Designing a minibinder against restriction endonuclease subunit R from a Bacteroidota bacterium

Target sequence: MKSLQIQFRNYDFRFRKEKEEEKIFDIIRKKFVALTPEEFVRQNILHHLVFDKHYPKGLISIETGLKVFELNKRTDLIVFDKNAKPFLLIECKAPAIKVTQAVLDQVSRYNLKLKAPFIVVSNGNETLICKINFETEEYIFLQELPAIDGK

Starting binder: MTDEEKLKKGYEKFPSAEANKLFAKELLKKSKDGEEITISISYPNGSQEDLTEEQKKEFLEIINQ

All structures and binding effects described here are computed, not measured.

The first variant makes the binder changes E35R, E36Q and E49Y. E36 forms salt bridges with target R14 and R16, E35 only grazes target F15 through K17, and E49 has no lasting contact. It comes out far behind in the prediction, with no reliable binding position. Removing acids and adding an arginine beside a basic target strand may be responsible.

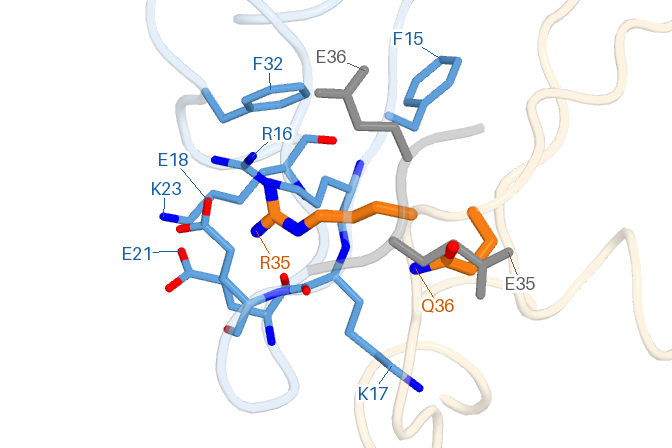
E36Q and E35R overlaid on the earlier pose near target F15, R16 and K17, with old side chains gray, new ones orange and target residues blue. Throughout, dashed lines are the polar contacts of just the one model drawn; a bond that most other predictions lack is treated as absent in the text.

Next come E36K, S40E and N45I. Besides the E36 salt bridges, these involve S40's hydrogen bond to target D12 and N45's light touch on target Q5. The variant is predicted to destabilize the complex greatly, and its placement is uncertain. Repulsion is plausible, since K36 would face arginines and E40 an aspartate.

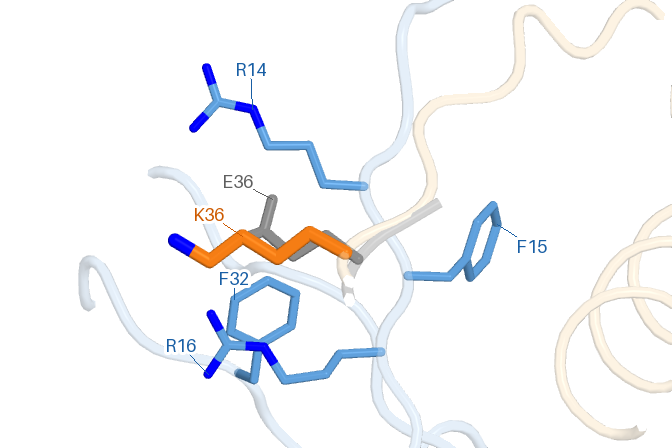
E36K with target R14, F15, R16 and F32.

L28Q, Y43W and E49R follow. Binder L28 rests against target F15, R16, K17 and E22, Y43 nestles among target F8, F40, V41 and N44, and E49 is free. The prediction puts this far behind, without a dependable pose. Glutamine may cover target F15 poorly, or tryptophan may crowd the tyrosine's site.

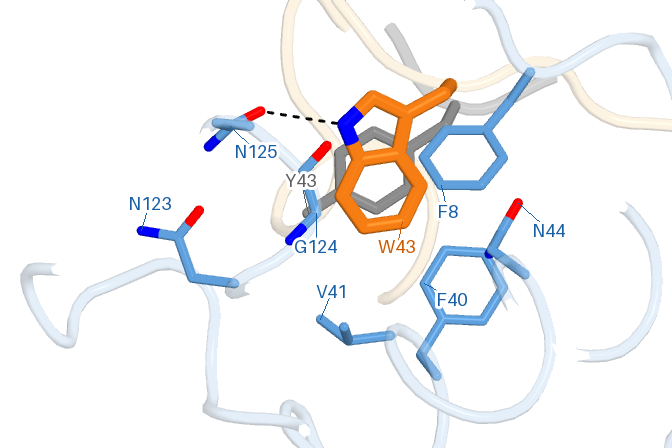
Y43W among target F8, F40, V41 and N44.

Another variant combines K29R, I39M and S40D. K29 brushes target K17, I39 pairs its backbone with target F13 and leans on F15, and S40 bonds to target D12. It comes out behind in the prediction, with no trustworthy arrangement. An acid beside target D12 is again suspect, though methionine may also suit the strand less well.

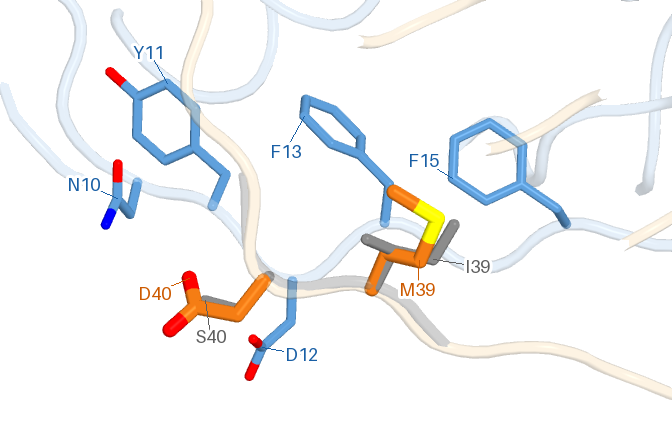
I39M and S40D near target D12, F13 and F15.

I39W alone replaces the isoleucine lying against target F15. A large destabilization is predicted, and no clear pose emerges. The indole is probably too bulky to fit while the binder strand stays paired with target F13.

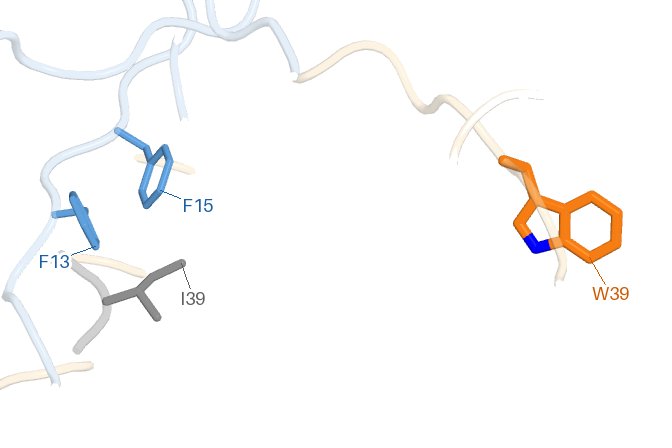
I39W overlaid on the earlier pose beside target F13 and F15.

D33T and Q48R alter two binder loop residues. D33 touches target E18 and hydrogen-bonds to the backbone of K19, while Q48 skims target P95 and N125. The pair lands far behind in the prediction. With no reliable model of the complex, the cause stays unclear.

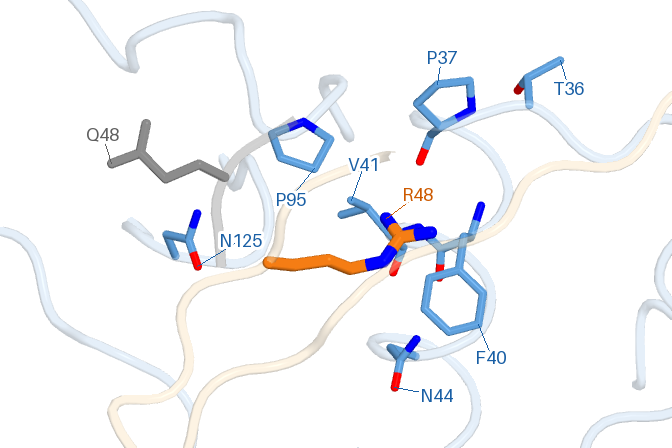
Q48R overlaid on the earlier pose near target F40, P95 and N125.

L28D, S40Y and E49T revisit the leucine over target F15, the serine bonded to target D12, and the free glutamate. They are predicted to destabilize the complex severely, leaving its geometry unresolved. Aspartate seems a poor substitute between an aromatic ring and target E22, but its effect is not isolated.

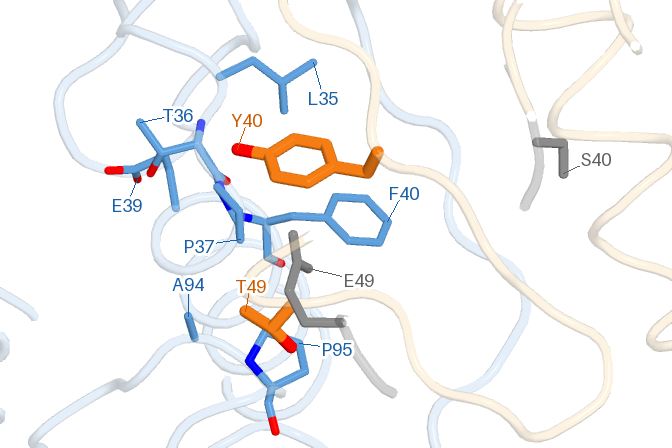
S40Y and E49T overlaid on the earlier pose, with target L35, P37, F40 and P95.

E36D, on its own, shortens the binder side chain that reaches target R14, R16 and F32. It comes out far behind in the prediction, with no convincing pose. Since the charge is unchanged, the likely problem is lost reach or aspartate's poorer fit in a strand.

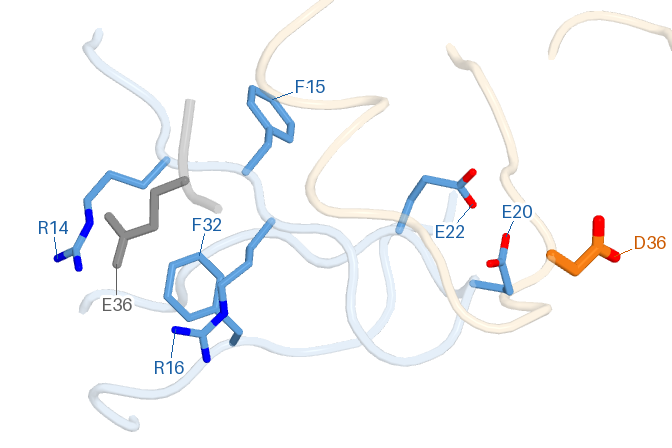
E36D overlaid on the earlier pose near target R14, R16 and F32.

Then come I37V, I39F and E49Q. Both isoleucines contact target F15 and pair with the target strand through their backbones, while E49 has no regular partner. The predicted destabilization is large and the pose uncertain. Crowding by a ring at binder position 39 would fit the tryptophan result.

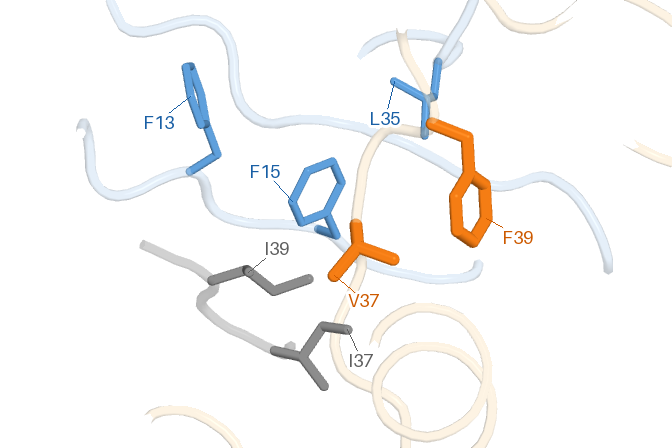
I39F and I37V overlaid on the earlier pose by target F13, F15 and L35.

K21Y changes a lysine in the binder's second helix that lies against target L35. This comes out ahead in the prediction and replaces the starting binder as the working design. Y21 keeps the contact with target L35 and extends over T36 and P37. A flat ring probably covers this largely nonpolar patch better than a flexible, charged chain.

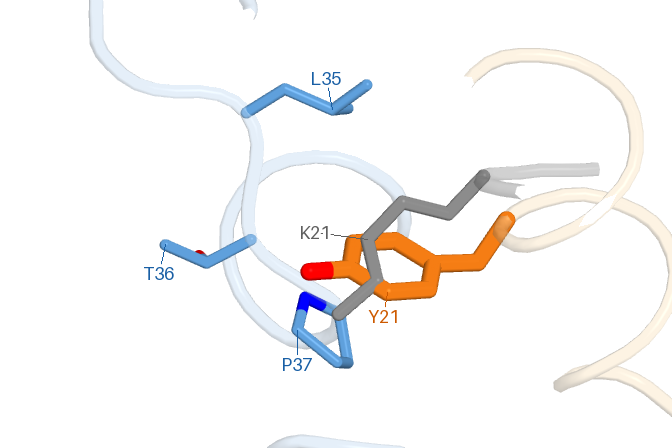
K21Y against target L35, T36 and P37.

On that background come E36Y, I41Y and D50W. E36 holds the target arginines, I41 pairs with target Y11 and touches F13 and F40, and D50 contacts target A96. The variant is predicted to destabilize the complex, and the binder shifts. Y36 hydrogen-bonds to target R16, and W50 spreads across target F40, V41, P95 and N125. However, Y41 leaves target F13 and F40, and the salt bridges vanish, losses that may outweigh the new contacts.

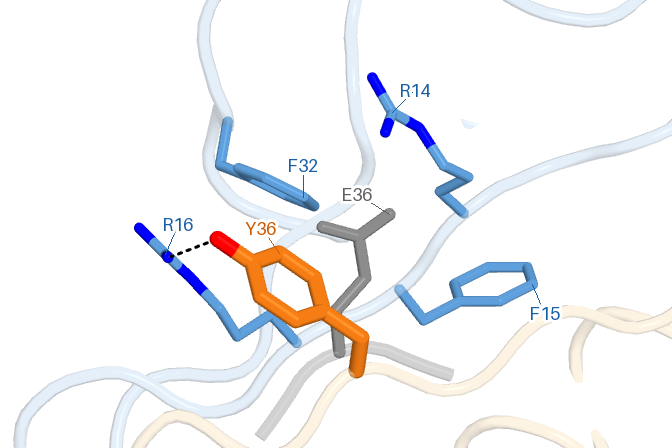
E36Y with target R14, R16 and F32.

The next set is A17I, I37S and I41F. A17 touches target P95, I37 pairs with the backbone of target F15, and I41 sits against target F13 and F40. The prediction puts it ahead, so all three join the working design. I17 reaches target F8, F40, V41, N44, P95 and G124. F41 gathers target F13, F15 and F40 around its ring, though the backbone bond to Y11 goes, and S37 keeps its strand pairing. Fuller hydrophobic packing is the likely gain, but no single change can be credited.

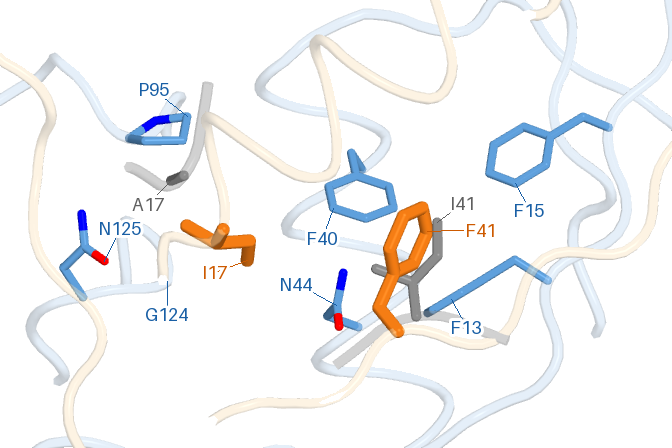
I41F and A17I with target F13, F15, F40, N44 and P95.

L7F and N45E replace binder residues that have no persistent target contact in the working design. Together they are predicted to stabilize the complex, and both are kept. F7 stays out of the interface and E45 only grazes target Q5 and Q7, while the backbones of binder G46 and S47 take over from Q48 in bonding to target Q5. The loop may settle better, but the contacts offer no firm explanation.

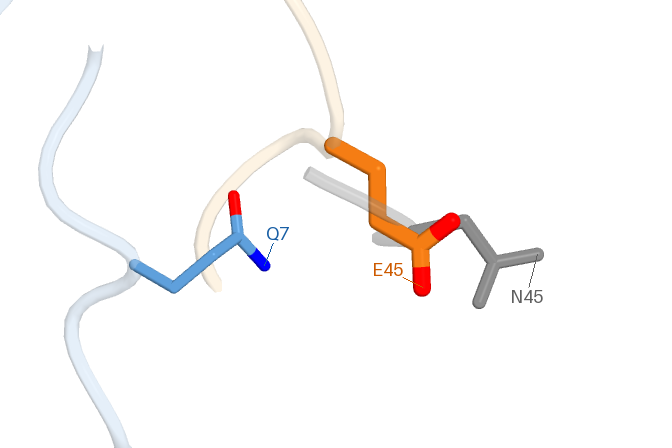
N45E near target Q7.

K25Y, I39A and Y43V are tried together. K25 makes a salt bridge with target E22 and bonds to the backbone of L35, I39 leans on target F15, and Y43 contacts target F8 and hydrogen-bonds to N44. This variant falls behind in the prediction. Y25 lies against target E22 and L35, and A39 keeps its predecessor's partners, but V43 retains only target F8. Losing the tyrosine's reach and hydroxyl is one plausible cost.

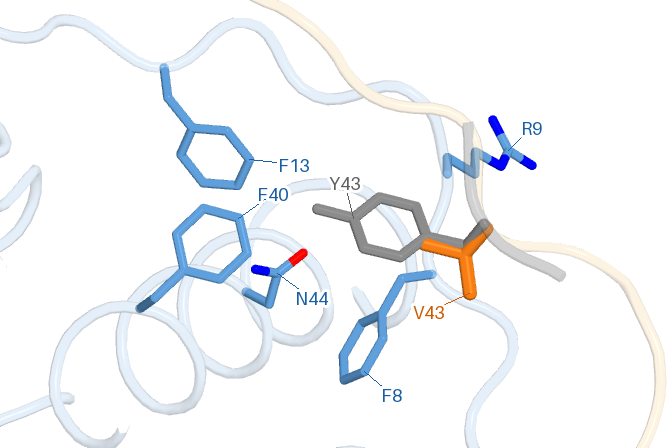
Y43V with target F8, F40 and N44.

E18S, K25S and Q65E come next. Binder E18 rests on target P95, K25 has its salt bridge to target E22, and Q65 makes no regular contact. The variant comes out ahead in the prediction and becomes the working design. Both serines merely brush the old partners, and E65 remains free. These contacts do not explain the gain, though they show the salt bridge is dispensable here.

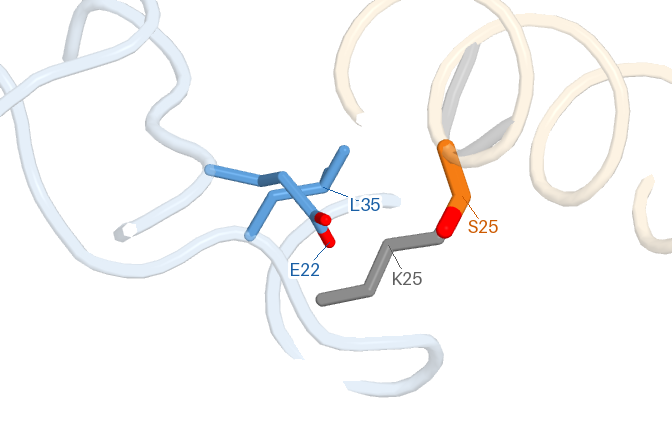
K25S beside target E22 and L35.

G34A, Y43H and D50R follow. G34 pairs with the backbone of target K17, Y43 engages target F8 and N44, and D50 touches target P95 and bonds to the backbone of A96. They are predicted to destabilize the complex strongly. A34 keeps its pairing, but H43 loses target N44, and R50 trades its old contacts for a salt bridge with target E126. Binder G46 also releases target Q5, so the new ion pair apparently cannot offset a loosened loop.

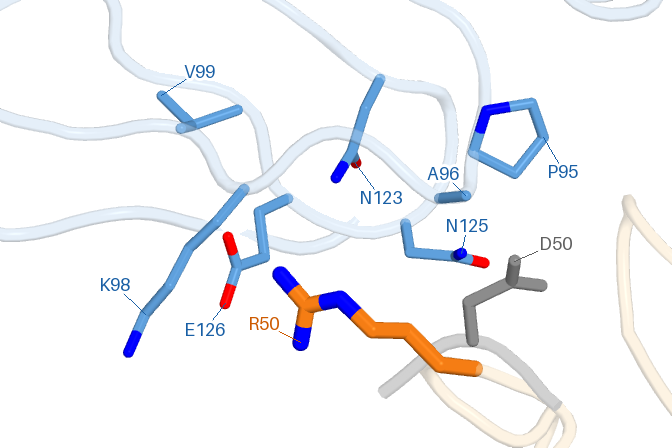
D50R near target P95, A96 and E126.

S25R, D33H and E36Q change a serine skimming target E22 and L35, an aspartate bonded to the backbone of target K19, and the glutamate bridging target R14 and R16. The result is about level in the prediction, and the working design stays. R25 still makes only slight contact, H33 keeps the backbone bond while resting on target E18 and K19, and Q36 hydrogen-bonds to target R16. Glutamine's tolerance here suggests that reach matters more than charge at position 36, although the other changes could be compensating.

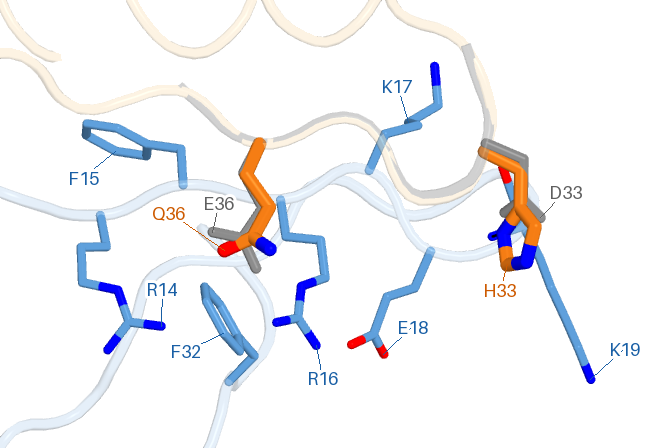
E36Q and D33H with target R14, R16, E18 and K19.

The best design overall carries L7F, A17I, E18S, K21Y, K25S, I37S, I41F, N45E and Q65E. It comes out far ahead of the start in the prediction, with a confidently modelled interface.

Final binder: MTDEEKFKKGYEKFPSISANYLFASELLKKSKDGEESTISFSYPEGSQEDLTEEQKKEFLEIINE

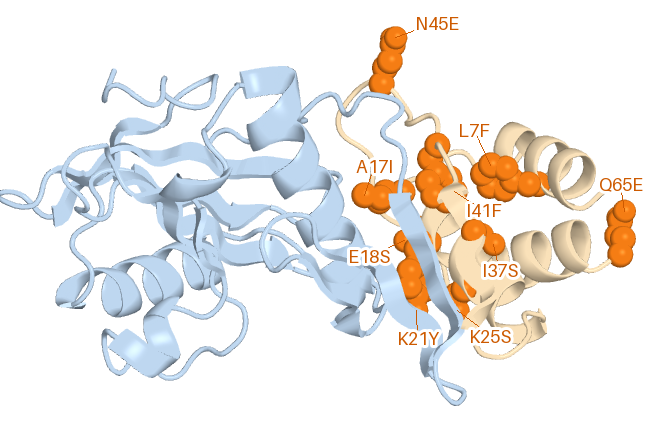
The final complex, with the target pale blue, the binder pale orange and side chains that differ from the start as orange spheres.

For this target, the predictions favor a binder strand whose backbone, at positions 34, 35, 37 and 39, pairs with target K17, F15 and F13. Beside it they favor hydrophobic cover: I17 on target F40 and P95, Y21 over target L35 through P37, L28 and I39 on target F15, and F41 among target F13, F15 and F40. Of these, only the tyrosine's benefit is shown in isolation.

The preferred polar anchors are a glutamate at binder position 36 reaching target R14 and R16, with glutamine a possible substitute, Y43 bonding to target N44, and D50 bonding to the backbone of target A96. Small serines suffice at binder positions 18, 25 and 37.

The clearest things to avoid are aspartate at binder position 36 and tryptophan at 39. On weaker evidence from combined changes, the predictions also disfavor lysine at 36, polar replacements for L28, acidic or bulky residues at 40, and replacing Y43 or D50.